# A helical minibinder against a DarA N-terminal domain protein

The target was a defence against restriction A (DarA) N-terminal domain-containing protein from Pseudomonadota, possibly represented by only one domain.

Target sequence: MGTLNLTAVTPDTPYIKKIKSALEKATGQSIPLVEIKKVQRKGGVSVVPIFLVFAGGQELTLFARASADVFKSELNGKEIVLPGDFSDDYQQTFDNAVSGMAKLIRESQAKVEQQNQKEKVKLPPRKNRSIQQQISDKREEERQLDQELSNLTAQRDQLLEQLKQAQANAA

The site lay along a long C-terminal helix, where leucines were interspersed with charged side chains. An 83-residue minibinder met it mainly through helix 1, with some help from helix 3.

Starting binder: NSHFENLIKRMAYKEGRIEAEKIMIKLMQRYLNGEKLSAEDFMFLYFLMAAMDGFSYEDYFDDMVEIFGEPFLKAVEEFKRSQ

Modelled complex:
């Protein structure tokens, strides 16, 4: 079982170098910036944030535990779910996390390139707003995310029913 | 600003779940439309579905077999050979 001394982690720590090398290979991009943030305590769990910036501009944060696995991942500041875990103990799980992350990075970059083609003019900066107005705007954005997530979950459930019906019909 | 930070983190989590849902939906639609998913794509679908439902991969394996049947089992074997 792998272990990390969370207060002593650096970009040269073997676990970090392993993750960096695997992600560089899977994405075809260098990772010019690796920054180890201060250890945090979240819900009784101590994690060290590992911040990686890819040459293509994607920003990945991995929240690693002392057991040398990843408690949580964020891509471009957004929490993501991977088909594996950057685990030092289980190579299959590690490889699955690497592959899943590489797919998400490719999709995120394709979105940016498509948006750059459509929007040549930069959006104007938001005007100054009170902190209360900023919170209100973010709460509205959160409601929109909740609605989108609810709609997608319902769509996935419908597809699962179609798959189950197709399997039953083939028997 | 911890209230604002918590709000931002919660939104980031929800956006990540949205992206995972979109990926799963696309793969499931491709499969339903008759496309043979690569072993890599099939394993990616399996791992995402397990993660989103909060199961270990070993615990979710039988669920995948129930949903997809023999095509999933063949993808597992092909994926193992490509390791």
């Amino acid at each position: 079982m792998g272990t990390l001394n969370l207060t002593a982690v650096t970009p040269d720590t073997p676990y970090i170098k392993k993750i960096k090398s695997a992600l560089e290979k899977a994405t075809g991009q260098s990772i010019p910036l690796v920054e180890i943030k201060k250890v945090q305590r979240k819900g009784g769990v101590s994690v060290v944030p590992i911040f990686l910036v890819f040459a293509g501009g994607q920003e990945l944060t991995l929240f690693a535990r002392a057991s040398a696995d990843v408690f949580k991942s964020e891509l471009n500041g957004k929490e993501i779910v991977l088909p594996g875990d950057f685990s030092d103990d289980y190579q299959q799980t590690f490889d699955n996390a690497v592959s899943g992350m590489a797919k998400l990075i490719r999709e995120s970059q394709a979105k940016v390139e498509q948006q750059n083609q459509k929007e040549k003019v930069k959006l104007p900066p938001r005007k100054n707003r009170s902190i209360q107005q900023q919170i209100s705007d973010k709460r509205e954005e959160e409601r929109q995310l909740d609605q989108e997530l609810s709609n997608l979950t319902a769509q996935r459930d419908q597809l699962l029913e179609q798959l189950k019906q197709a399997q039953a019909n083939a028997a | 600003n911890s209230h604002f930070e918590n709000l931002i983190k919660r939104m980031a989590y929800k956006e990540g779940r949205i992206e995972a849902e979109k990926i799963m939906i696309k793969l499931m639609q491709r499969y339903l439309n008759g496309e043979k998913l690569s072993a890599e794509d099939f394993m990616f679908l399996y791992f995402l579905m397990a993660a989103m439902d909060g199961f270990s991969y070993e615990d979710y394996f039988d669920d995948m077999v129930e949903i997809f049947g023999e095509p999933f089992l063949k993808a597992v074997e092909e994926f193992k050979r490509s390791q």

All structures and binding outcomes here were computed rather than measured. Each variant was built on and compared with the baseline, the best design so far. Residues numbered above 100 belong to the target; the rest belong to the binder unless marked otherwise.

## The charged middle of the site

K22F+Y57Q replaced Lys22, which paired with Glu148 and touched Leu152, and Tyr57, which had no steady contact. The variant was predicted to bind less tightly than the baseline. Phe22 still touched Leu152, but the binder shifted and Arg10 lost its salt bridge to Glu142. Losing both charge pairs may have been the cost.

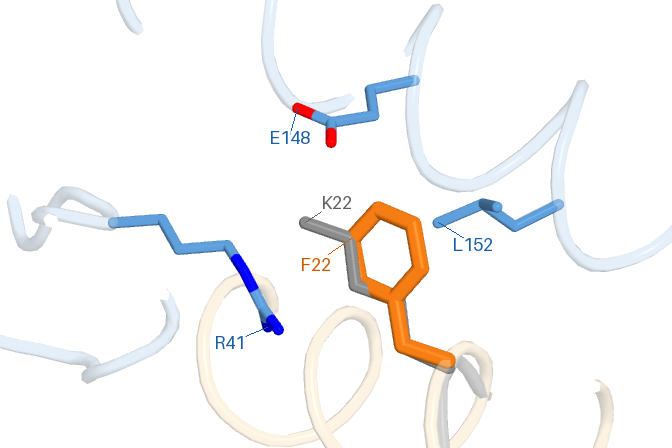
K22F near target Arg41, Glu148 and Leu152, with old side chains gray, new ones orange and target residues blue. Each close-up shows one of several predicted models, with close polar atoms joined by dashes; the text goes by what most predictions agree on, which may be fewer bonds.

K9R+K14E+L48V changed one contact residue, Lys14, which bridged Glu142 and Asp146 and touched Leu145. Per the model, recognition was probably severely impaired. No reliable pose emerged, plausibly because those acids repelled Glu14.

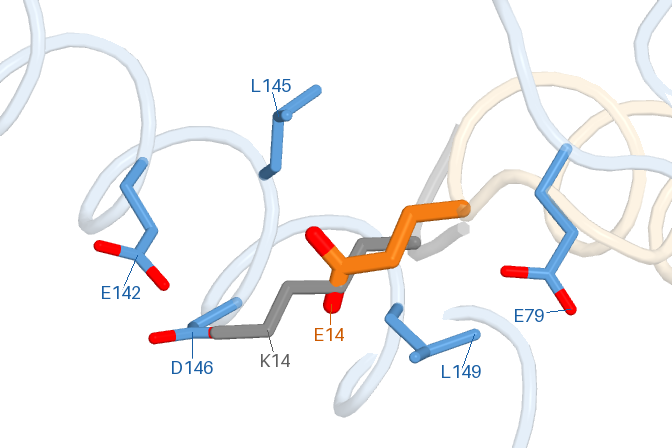
K14E laid onto the baseline pose, near target Glu142, Leu145 and Asp146.

R10I+F44Y replaced Arg10, the partner of Glu142, and the noncontacting Phe44. Compared with the baseline, it showed a large loss of predicted affinity. Neither new residue engaged the target, and Leu7 and Met11 left Lys138, suggesting that the salt bridge had helped position the helix.

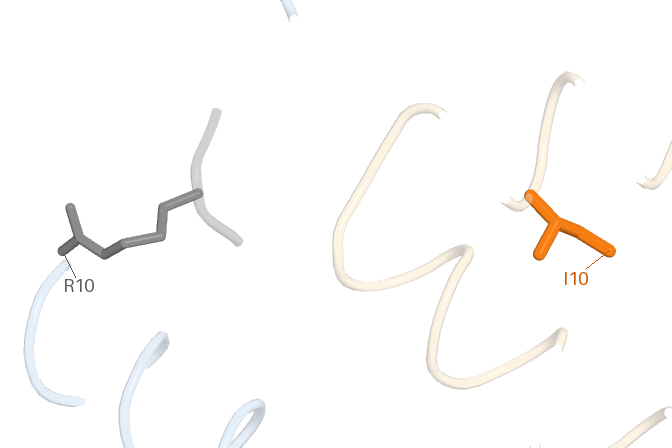
R10I, with no target residue close enough to draw.

R10H+E15Q+L48F altered Arg10 again, along with Glu15, which rested on Leu145, and the noncontacting Leu48. Engagement was expected to be greatly weakened. The model found no dependable pose; histidine, shorter and mostly neutral, was probably a poor substitute for arginine.

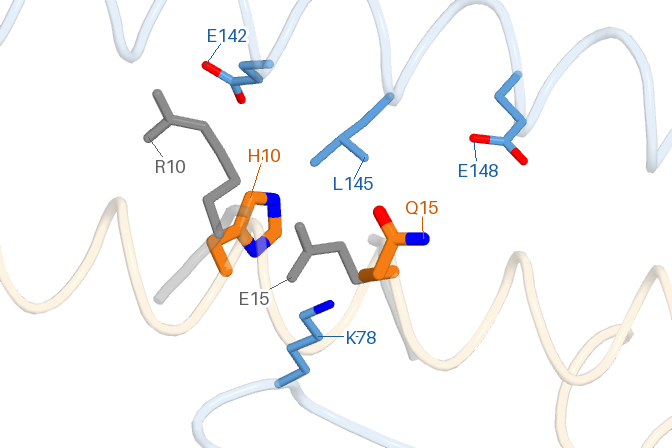
R10H and E15Q laid onto the baseline pose, near target Glu142, Leu145 and Glu148.

## Nonpolar contacts along the target helix

In L7Y+M11Q+F44M, the contact residues were Leu7, against Lys138 and Glu142, and Met11, against those residues, Glu141 and Leu145. The computed verdict was detrimental. Tyr7 kept its neighbours, but Gln11 lost Lys138 and Glu141. Methionine may have better suited the nonpolar stems of these charged side chains.

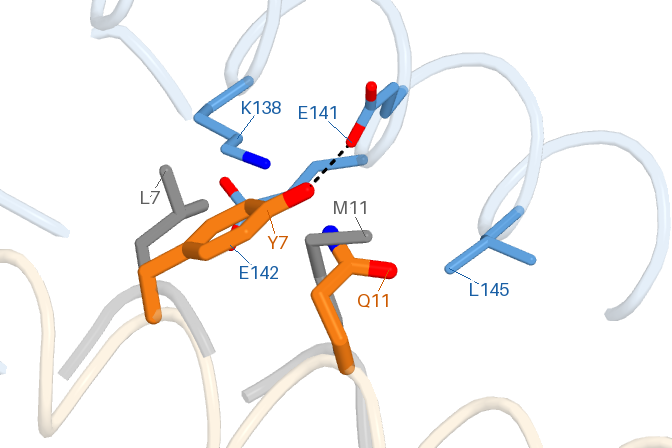
M11Q and L7Y near target Lys138, Glu141, Glu142 and Leu145.

F4M+M28N+F44V changed Phe4, on Ile135 and Lys138, and Met28, on Arg156, Leu159, Leu160 and Leu163, along with Phe44. The predicted grip was about as tight as before. Asn28 retained only Leu159 and Leu163, while Met4 added Gln134 and Ile67 reached Lys164, perhaps compensating.

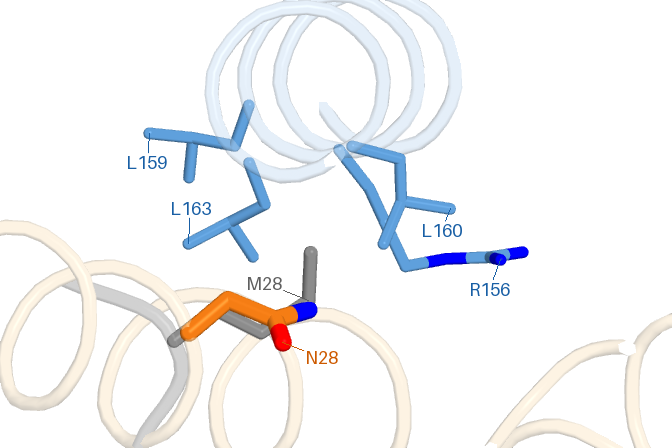
M28N near target Arg156, Leu159, Leu160 and Leu163.

L7M+Y13T+L48V replaced Leu7, on Lys138 and Glu142, and two residues without steady contacts. It was expected to bind about as well as the baseline. Met7 made no lasting contact and the Arg10 bridge opened, although Met49 reached Arg156. That bridge was apparently dispensable in this pose.

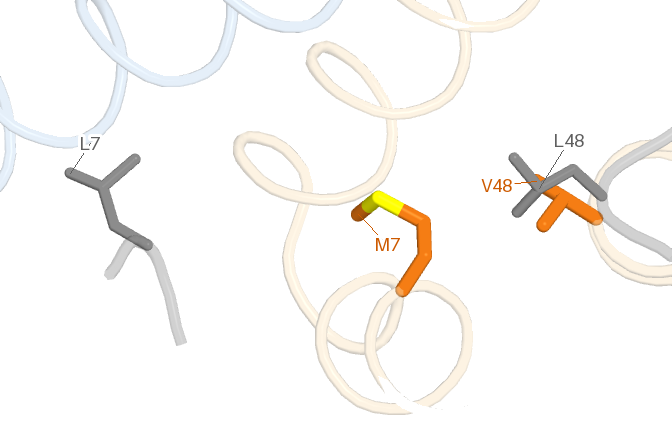
L7M and L48V, with no target residue within drawing range.

I18T+Y57F+I67V altered the noncontacting Tyr57 and two isoleucines: Ile18, among Leu145, Glu148, Leu149 and Leu152, and Ile67, on Leu160 and Leu163. The model indicated sharply impaired recognition. No pose was convincing, possibly because smaller side chains covered the leucines poorly.

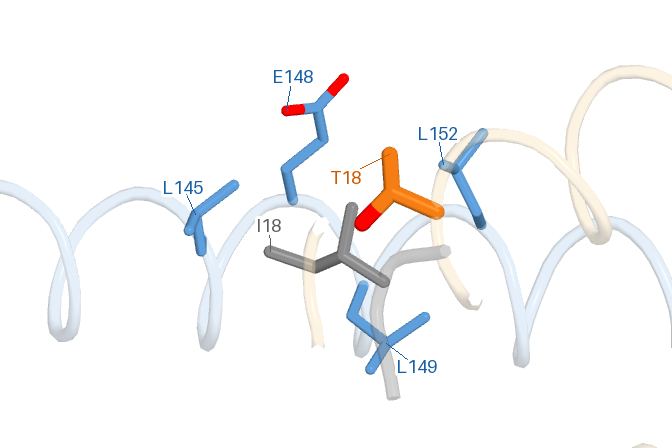
I18T near target Leu145, Glu148, Leu149 and Leu152.

## The flanks of the interface

S2N+G16R changed two residues with no steady target contact. It showed a gain in predicted affinity and became the baseline. The pose shifted, Arg16 paired with target Glu59, and Glu21 lost a hydrogen bond to Thr153. The new bridge may have helped, as may replacing a flexible glycine within a helix.

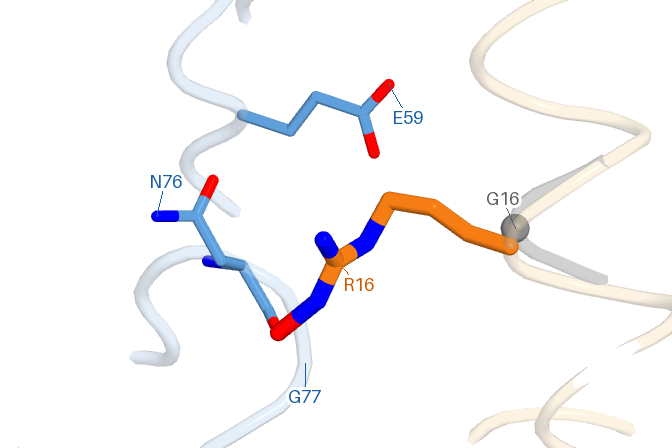
G16R near target Glu59, Asn76 and Gly77.

Y13S+Y57E replaced Tyr13, now resting on target Phe51, and the noncontacting Tyr57. Engagement was predicted to be impaired. Ser13 lost its contact and Glu57 only grazed target Arg41. The Tyr13 ring may have become useful in the new pose, although every variant altering Tyr57 had also fared poorly.

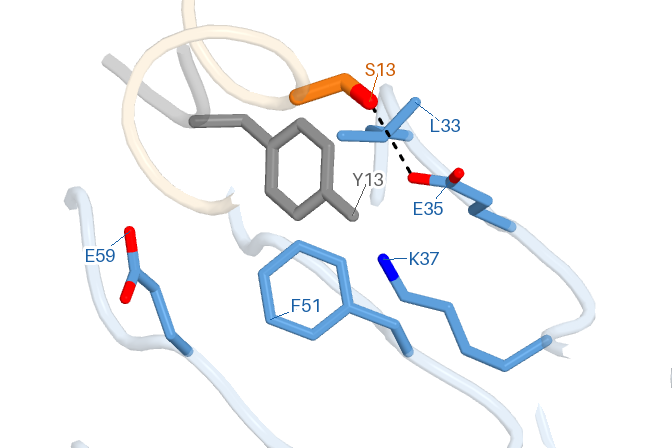
Y13S near target Glu35, Phe51 and Glu59.

R16F+F55I removed the Arg16 bridge to target Glu59 and the Phe55 contact with target Gln40. The computed verdict was inconsequential. Neither replacement held a contact, so the earlier gain probably did not depend on that bridge alone.

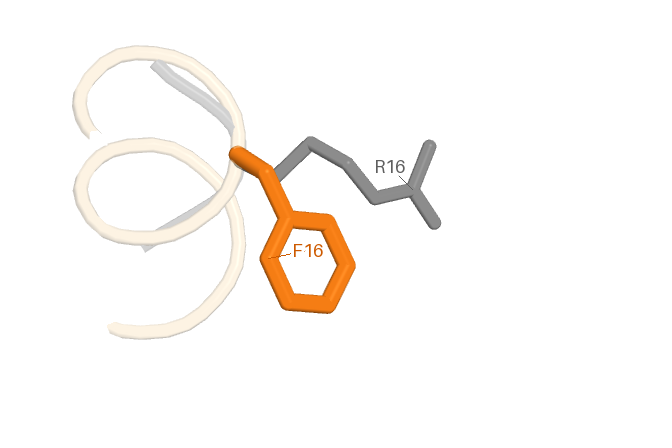
R16F, with no target residue near enough to show.

R17W+Y60E replaced Arg17, which lay against Leu149, and the noncontacting Tyr60. The modelled grip was much looser. Trp17 still met Leu149, though Lys14 left Leu145 as the binder shifted. These contacts did not explain so large a loss.

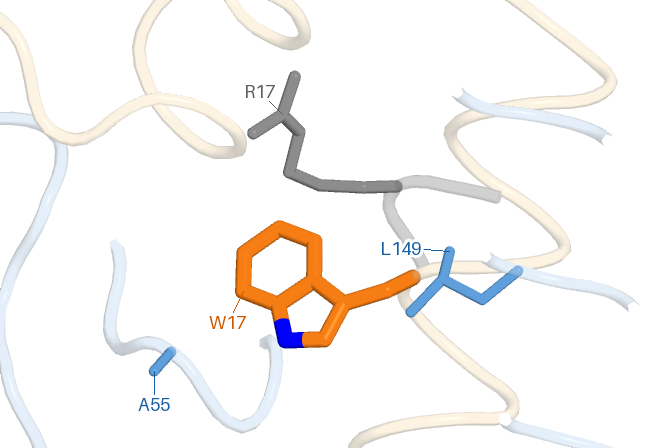
R17W near target Ala55 and Leu149.

D59W+F68M changed Asp59, which had a backbone hydrogen bond with target Lys42, and Phe68, on Leu163. The variant was predicted to bind about as well as the baseline, which was retained. Met68 kept Leu163, and Trp59 spread across target Gln40, Arg41, Lys42, Val45, Val47 and Phe71. Extra packing may merely have offset the lost hydrogen bond.

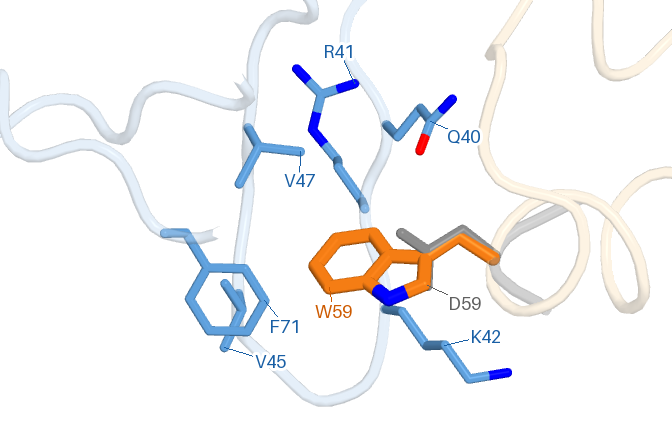
D59W near target Gln40, Arg41, Lys42, Val45, Val47 and Phe71.

## The leucine stripe and its charged neighbours

A12I+I67M replaced the noncontacting Ala12 and Ile67, which covered Leu160 and Leu163. Per the model, recognition was probably impaired. Met67 only brushed those leucines and Gln167, and Met28 lost Leu163, suggesting that isoleucine's shape fitted better.

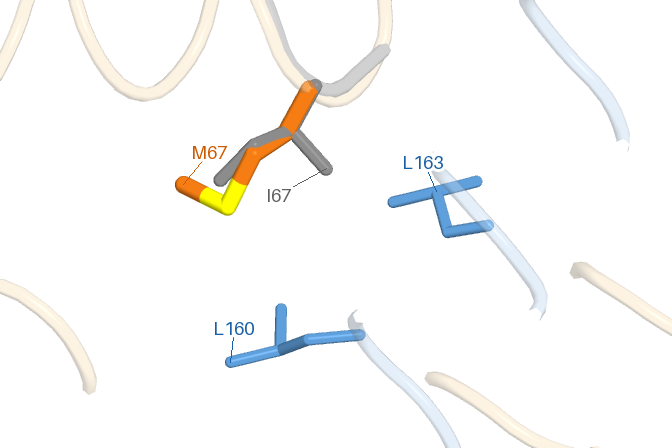
I67M near target Leu160 and Leu163.

R10W+L32M+M52S changed Arg10, paired with Glu142; Leu32, on Leu159, Gln162 and Leu163; and Met52, which grazed Arg156. Predicted affinity fell steeply. Met32 and Ser52 preserved those contacts, but Trp10 made none, and Phe4 and Leu7 lost packing around Lys138. Losing arginine may again have loosened that end.

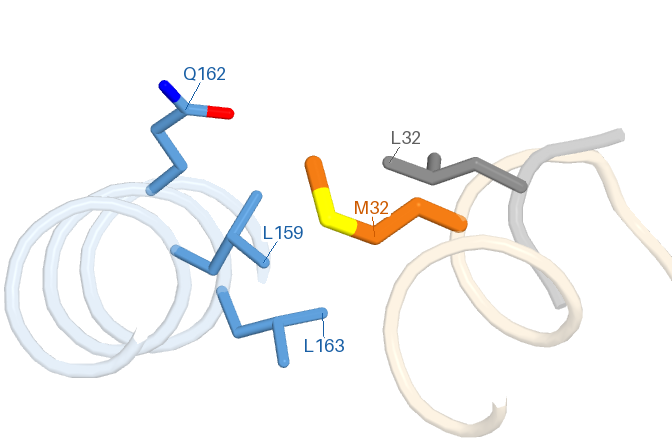
L32M near target Leu159, Gln162 and Leu163.

L7M+E21L+M52E replaced Leu7, on Lys138 and Glu142; Glu21, which touched Leu152 and paired with Arg156; and Met52, at the edge of Arg156. Engagement was predicted to be enhanced, and this became the baseline. Met7 met Ile135 and Lys138, Leu21 lay against Leu152 and Arg156, and Glu52 skimmed Thr153 and Arg156. Leucine may have suited the nonpolar stripe while Glu52 kept negative charge nearby, but no substitution was tested alone.

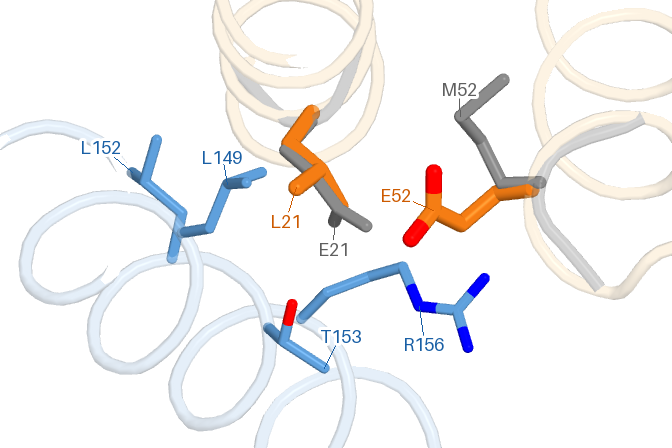
E21L and M52E near target Leu149, Leu152, Thr153 and Arg156.

M7Q+M11H+K14R altered both methionines lying against Lys138, together with Lys14, which bridged Glu142 and Asp146. The computed verdict was detrimental. Gln7 scarcely reached Lys138, His11 kept only Glu141 and Leu145, and Arg14 paired with Asp146 alone. Thinner packing and the lost Glu142 bridge probably both contributed.

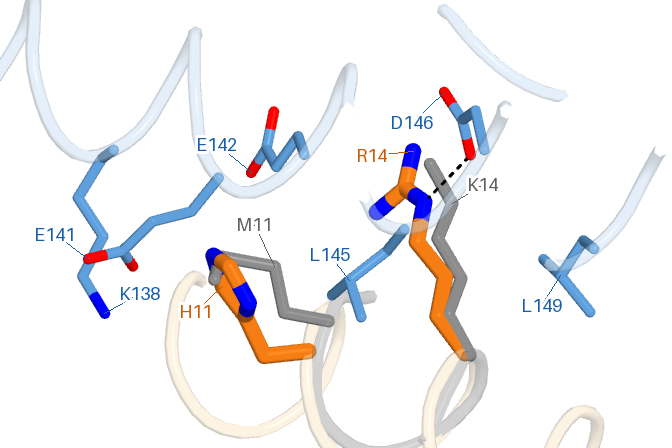
K14R and M11H near target Lys138, Glu142, Leu145 and Asp146.

K14W+I18M replaced the bridging Lys14 and Ile18, seated among Leu145, Glu148, Leu149 and Leu152. The predicted grip was far looser. Met18 kept the same neighbours, whereas Trp14 touched Glu142, Asp146 and Leu149 without forming salt bridges. Covering the acids without balancing their charge was a likely penalty.

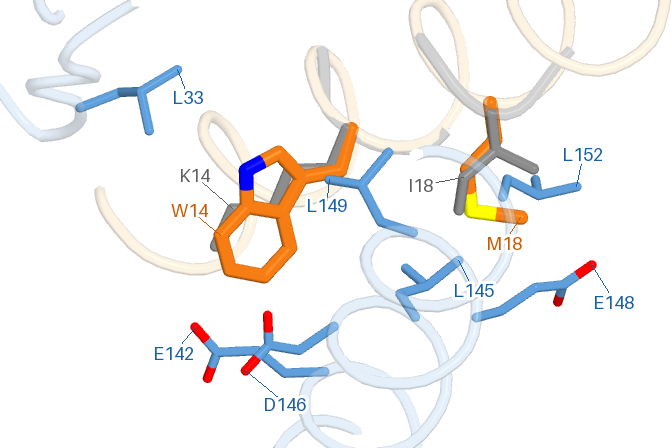
K14W and I18M near target Glu142, Leu145, Asp146, Leu149 and Leu152.

## The whole interface

The best design carried S2N+L7M+G16R+E21L+M52E. It was predicted to bind far better than the start, with a confidently modelled interface.

Final binder: NNHFENMIKRMAYKERRIEALKIMIKLMQRYLNGEKLSAEDFMFLYFLMAAEDGFSYEDYFDDMVEIFGEPFLKAVEEFKRSQ

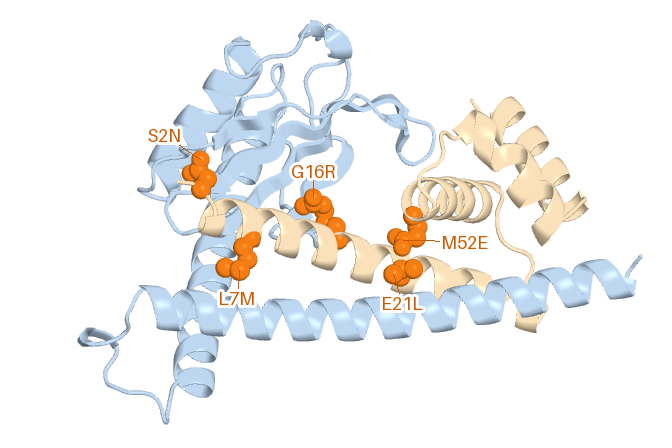
The final complex, with the target pale blue, the binder pale orange and substituted side chains as orange spheres.

The predictions favored a nonpolar stripe matching the target's leucines: Met11 over Leu145, Ile18 between Leu145 and Leu152, leucine at 21, and Ile67 against Leu160 and Leu163. Ile25 and Leu32 extended this stripe, though Ile25 was never varied. Positions 4, 7, 28 and 68 tolerated some change.

Beside the stripe, they favored complementary charges: Arg10 and Lys14 facing Glu142 and Asp146, and Lys22 facing Glu148. In the final model, Asp53 also paired with Arg156.

The predictions argued against removing the positive charge at 10 or 14, placing polar residues at 11, or reshaping the isoleucines at 18 and 67, although each inference rested on combined substitutions. Added bulk on the flanks brought no predicted gain.